We start from a 125-residue nanobody set against OBP10, a protein from hoverflies of the tribe Syrphini. It sits with CDR2 on a largely helical surface of the target and CDR3 reaching along a neighbouring loop. Every structure and outcome here is a model's prediction, and nothing was measured at the bench.

The target: MKFLIAVVVLAALASAEYQVKTREDLTKFRDECVAKLGTPQAELEKYKKWNFPDDETAHSYLHCILKKFELYDDEKGFNVEDIHKQMVGGSHADHSDDTHAKIENCAKEANAAEANVRAYRGALCFMREHLHLVQKSVHAHEHDHSQH

The starting nanobody: QVQLQESGGGLVQPGGSLRLSCAASGLTDDIILMGWFRQAPGKEREFVAMIQLIFDETDYADSVKGRFTISRDNGKNTVYLQMDSLKPEDTAVYYCAARTVAQLTAISEDEYYSWGQGTQVTVSS

Numbering runs sequentially along each chain, without an antibody scheme. The target's W50 is surrounded by the binder's I32, Q52, I54, F55 and L104. Nearby, the binder's E57 and D59 form salt bridges with target R30 and K49. Swaps are always in the binder, and each design is compared with the best so far, the baseline.

The first design pairs D29S with F55G, and it comes out behind in the prediction. The model can no longer place the binder with confidence. D29 only grazed the target, whereas F55 lay against target T22, L26, W50 and F69. Glycine leaves nothing to fill that space, the likelier cause, although the swaps are not tested apart.

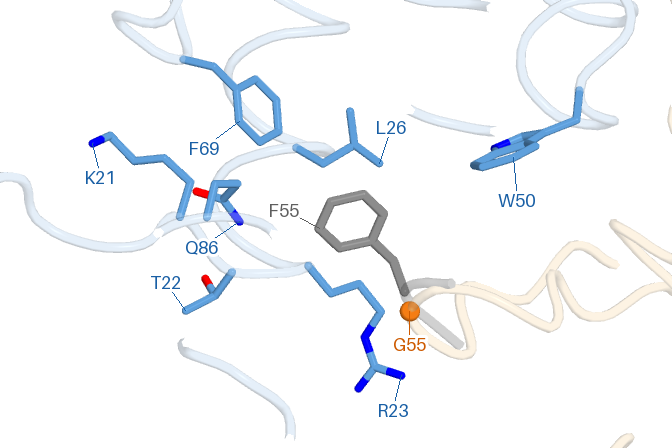
F55G overlaid on the baseline pose near target T22, L26, W50 and F69, with the old side chain gray, the new one orange and target residues blue. Dashes in these pictures mark polar contacts in a single prediction; the text counts only contacts that most of the models share.

With I54K and Y112F, predicted binding is weaker, and the pose is uncertain. I54 rested on target W50, M127 and H130, a mostly nonpolar patch where a lysine's charge would be costly to bury. Y112F also removes the hydroxyl from a residue that hydrogen-bonded to target N51, so either swap could matter.

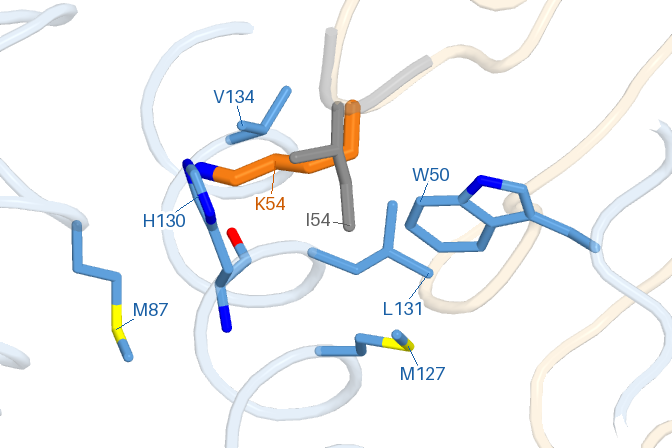
I54K overlaid on the baseline pose near target W50, M127 and H130.

Next, D30S with L104W is superior by the score. D30 only brushed target L131 and H132, and serine makes no lasting contact. L104 touched target W50, F52 and L124 and shared a backbone hydrogen bond with F52; tryptophan lies on L124 and M127 instead. Elsewhere, binder D29 meets target Q135 and binder D59 pairs with target K48. The broad ring may suit this hydrophobic surface, but the credit is shared, and both swaps enter the baseline.

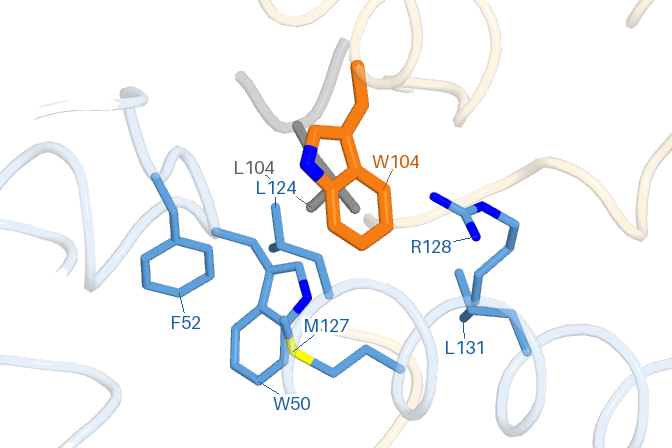
L104W among target W50, F52, L124 and M127.

Combining D29E, I31D and D56W is predicted to diminish binding sharply, and no reliable pose emerges. D29 lay against target Q135, I31 skimmed target L131, and the backbone of D56 bonded to target R23. A charge beside a leucine or a bulky ring in the CDR2 turn could each be disruptive.

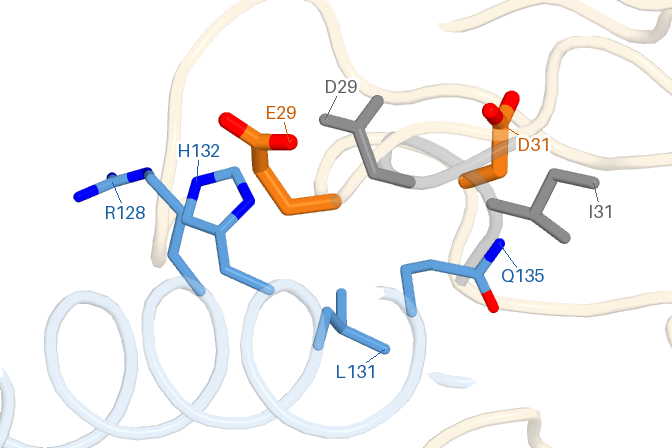
D29E and I31D overlaid on the baseline pose near target L131, H132 and Q135.

R99M with E109S is inferior by the score, and the placement becomes doubtful. R99 leaned on target N51, while E109 had no consistent partner. Methionine keeps a long side chain but cannot donate hydrogen bonds from it, which may matter beside this polar loop.

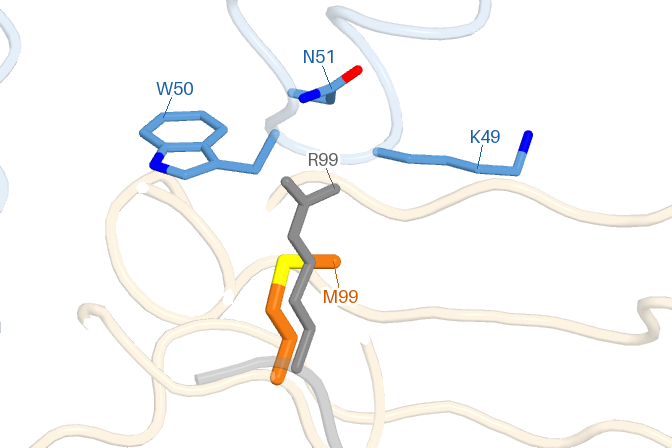
R99M overlaid on the baseline pose near target K49, W50 and N51.

On its own, V101P weakens predicted binding. Valine sat against target R128, and with proline the model settles on no clear arrangement. Proline restricts the backbone and removes its amide hydrogen, so it may distort CDR3.

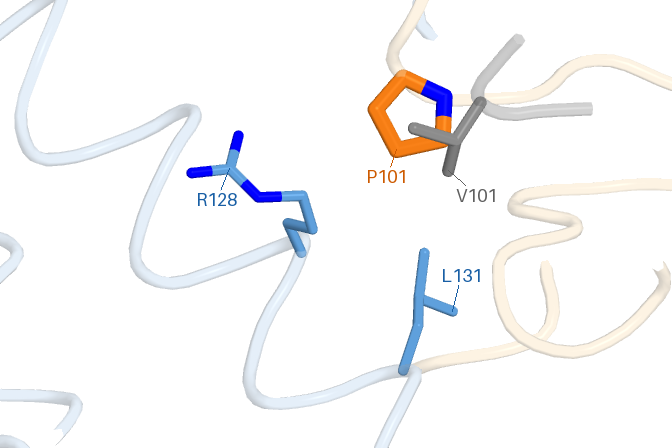
V101P beside target R128 and L131.

L53F together with Y112F comes out ahead in the prediction. Position 53 stays at the fringe, grazing target L131 now as well as V134. Y112 had no stable contact in this baseline, and phenylalanine settles against target N51. That modest extra packing may explain the gain, and both swaps are kept. Y112F is evidently tolerable here, which casts more suspicion on I54K in the earlier pairing.

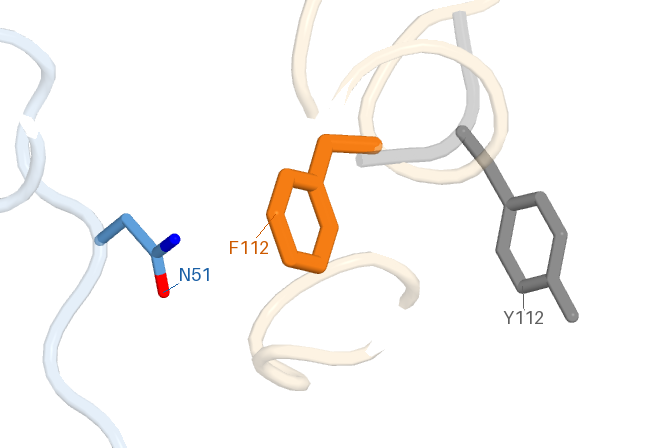
Y112F beside target N51.

For I32L with W104L, predicted binding is much weaker, with no dependable pose. I32 touched target W50, and W104 covered target L124 and M127. Reshaping two hydrophobic contacts at once may loosen the fit, but we cannot say which matters more.

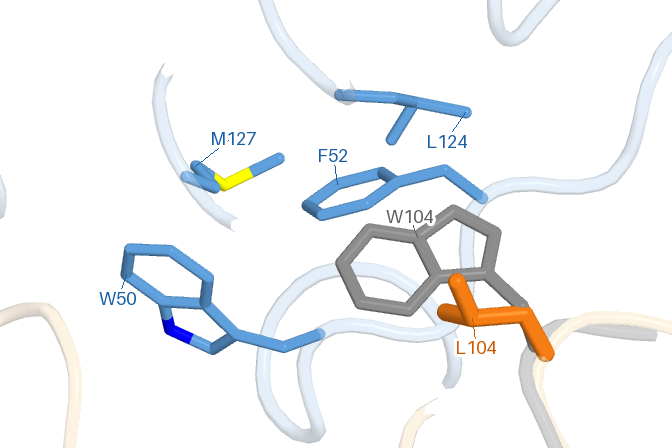
W104L overlaid on the baseline pose near target W50, F52, L124 and M127.

Pairing I32L with M50F instead is inferior by the score, though the pose holds. L32 keeps target W50 and adds L131. The binder's F50 presses on target K48 and K49, where methionine only skimmed K48. Binder T28 now bonds to target Q135 through backbone. These contacts do not explain the drop, and more contact need not mean a better design.

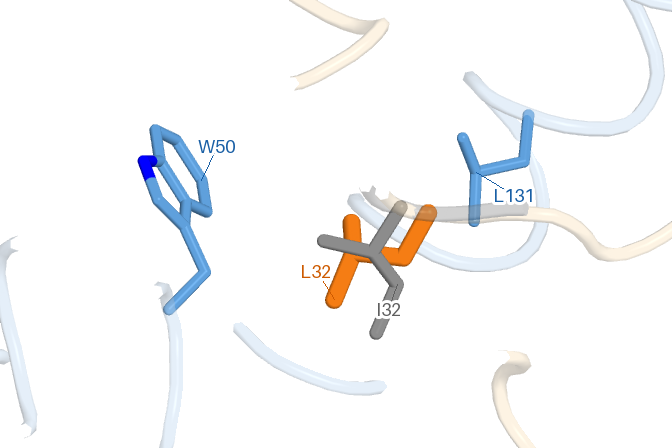
I32L beside target W50 and L131.

The single swap I31F is predicted to boost binding and joins the baseline. Isoleucine only brushed target L131, and phenylalanine is similarly light on L131 and Q135. Binder T28 and D29 even lose their contacts with Q135. The gain belongs to this swap, but the contacts give no clear reason; perhaps the ring changes how CDR1 sits.

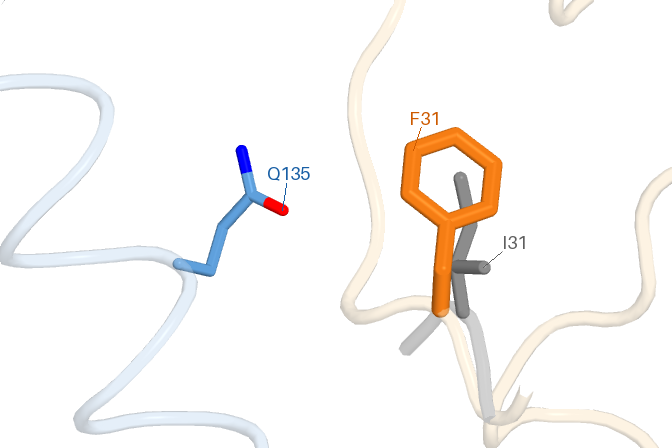
I31F near target Q135.

L33Q with Q52G falls far behind in the prediction, leaving the binder without a convincing position. L33 lay along target K49, and Q52 against target W50. One swap makes a nonpolar contact polar and the other removes a side chain, plausibly undermining the hold on these adjacent residues.

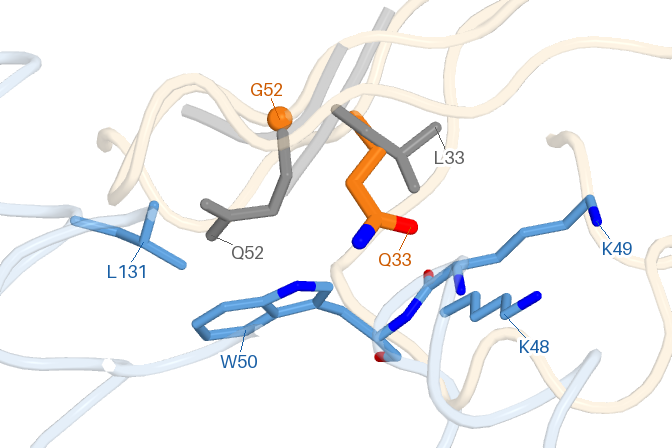
L33Q and Q52G overlaid on the baseline pose near target K49 and W50.

T105S and I107R together are predicted to diminish binding greatly, and the pose is unresolved. T105 was barely in reach of target N51, and I107 had no regular contact, so lost contacts explain little. Arginine might be repelled by the target's K46, K48 and K49, or CDR3 might change shape.

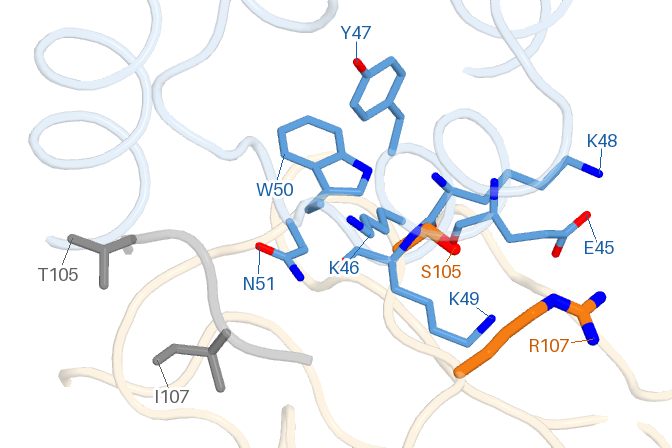
T105S and I107R overlaid on the baseline pose near target K46, K48, K49 and N51.

The design with F31I and I54F is far inferior by the score and has no trustworthy pose. It undoes the helpful swap at 31 and replaces an isoleucine nestled among target W50, M127, H130 and L131. Since I31 supported a pose in earlier baselines, crowding by the ring at 54 is a reasonable suspect.

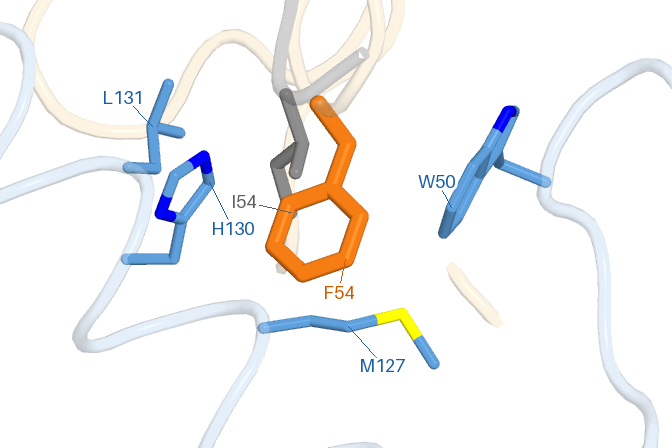
I54F among target W50, M127, H130 and L131.

With F31W, F53M and I54W, predicted binding is far weaker, and the model is unsure where the binder goes. F31 and F53 made only glancing contacts, both near target L131, while I54 was well embedded. Tryptophan may be too large for that spot, though three swaps prevent a firm assignment.

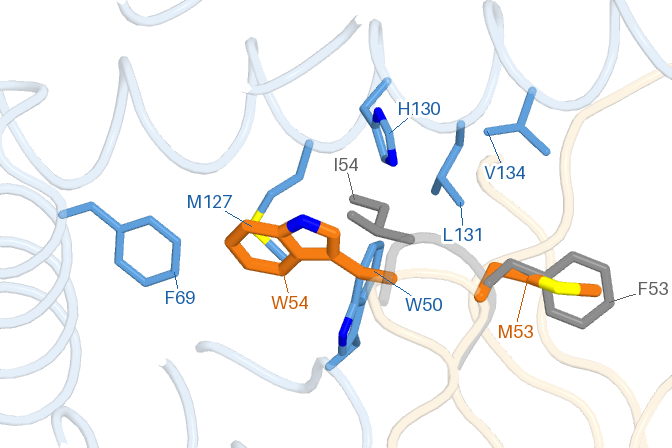
I54W and F53M near target W50, M127, H130, L131 and V134.

Now R99K, W104L and Y113D together come out ahead in the prediction. Where arginine simply leaned on target N51, lysine hydrogen-bonds to it and to the backbone of target K49. L104 gives up tryptophan's contacts with target W50 and L131, keeps L124 and M127, adds F52 and R128, and restores the backbone bond with F52. Neither residue at 113 has a steady partner.

The backbones of binder Q103 and I107 also gain bonds to target N51 and K46, while binder I54 loses target M127. CDR3 seems better seated, and all three swaps carry forward. W104L was part of a losing design earlier, so its value may depend on its companions.

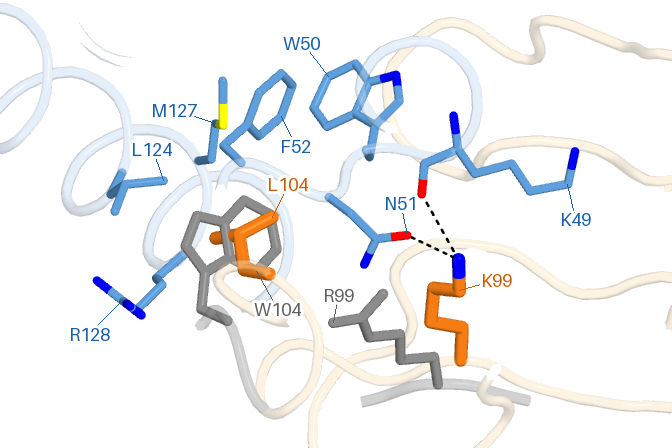
W104L and R99K near target K49, N51, F52, L124, M127 and R128.

L33M with I54P makes predicted binding much weaker, and confidence in the pose is lost. L33 rested on target K49, and I54 on target W50, H130 and L131. Methionine is a fairly mild substitute, whereas proline both shortens the side chain and constrains CDR2, making it the likelier problem.

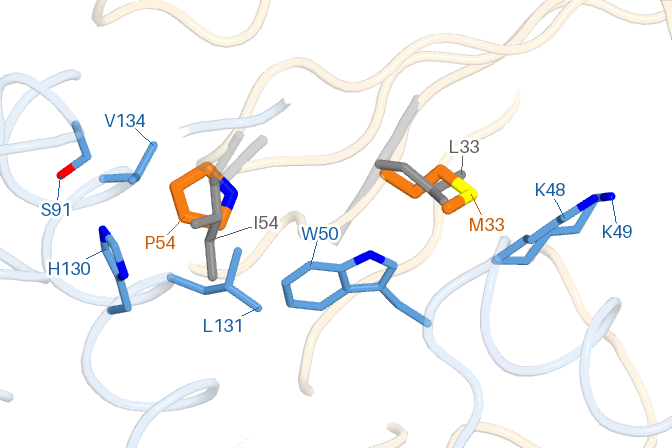
I54P and L33M overlaid on the baseline pose near target K49, W50, H130 and L131.

The lone reversal K99R is inferior by the score. Arginine keeps the bond to the backbone of target K49, but only rests against N51, where lysine made a hydrogen bond. Binder A106 gains a backbone bond to N51, yet Q103 and I107 lose theirs, and binder E109 leaves target K49. This isolates a preference for lysine, probably because its compact tip fits the loop's hydrogen-bond network better.

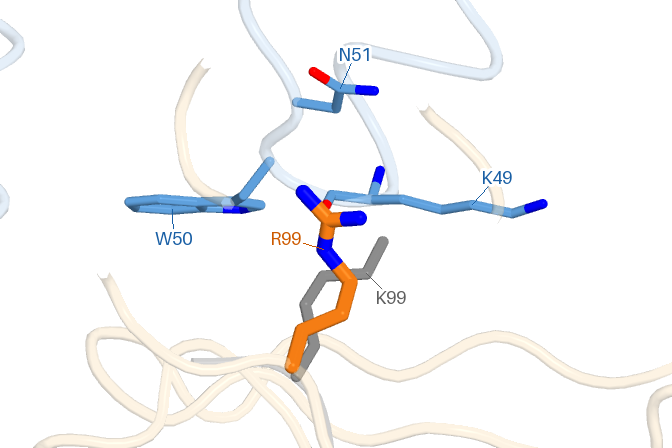
K99R beside target K49, W50 and N51.

I54P with V101I lands far behind in the prediction, without a settled pose. I54 touched target W50, H130 and L131, and V101 also sat on L131. Isoleucine adds only one carbon at 101, and both designs carrying P54 fare badly, which points toward the proline without proving it.

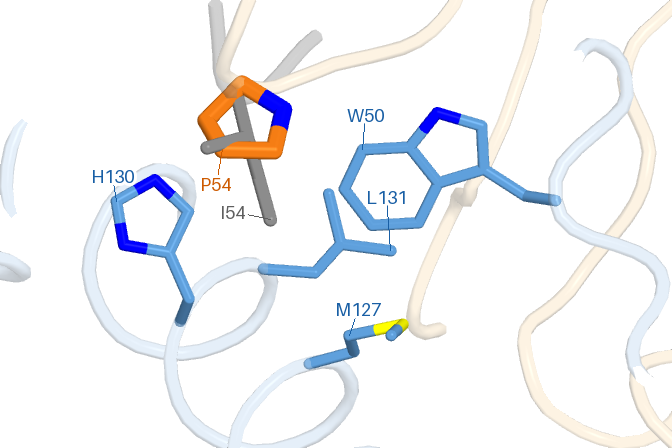
I54P among target W50, M127, H130 and L131.

The best design overall is therefore the baseline set by R99K, W104L and Y113D. It has a confidently modelled interface and is far superior to the start by the score. Its net swaps are D30S, I31F, L53F, R99K, Y112F and Y113D, with position 104 back at leucine.

Its sequence: QVQLQESGGGLVQPGGSLRLSCAASGLTDSFILMGWFRQAPGKEREFVAMIQFIFDETDYADSVKGRFTISRDNGKNTVYLQMDSLKPEDTAVYYCAAKTVAQLTAISEDEFDSWGQGTQVTVSS

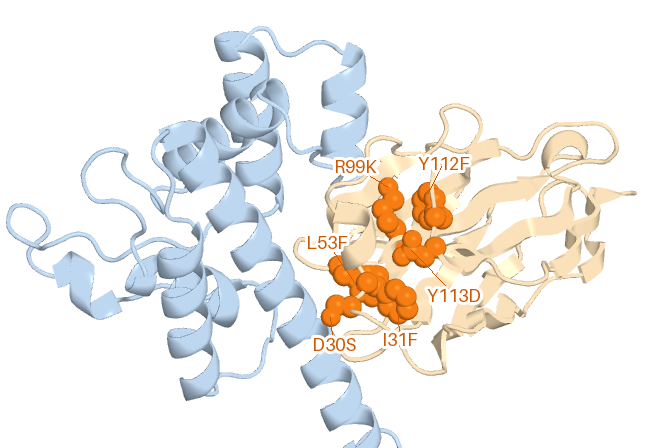
The final complex, with the target pale blue, the binder pale orange and side chains that differ from the start as orange spheres.

So what does this target want? The predictions favor a closely fitted, mostly hydrophobic cover for its W50, supplied by binder I32, Q52, I54 and F55, with L33 along target K49. Position 55 carries an aromatic ring that also reaches target L26 and F69. Position 54 appears to need a medium, branched, nonpolar side chain, since every design with lysine, phenylalanine, tryptophan or proline there loses ground, though always alongside other swaps.

In CDR3, the predictions favor lysine at 99 to bond with target K49 and N51, valine at 101 against target L131, and a hydrophobic residue at 104 over target L124 and M127, with leucine also making a backbone bond to F52. At the rim, they favor phenylalanine at 31 and retain the acidic E57 opposite target R30. They argue against proline at 101, and more tentatively against glycine at 52 or 55 and added positive charge near the target's lysine-rich stretch.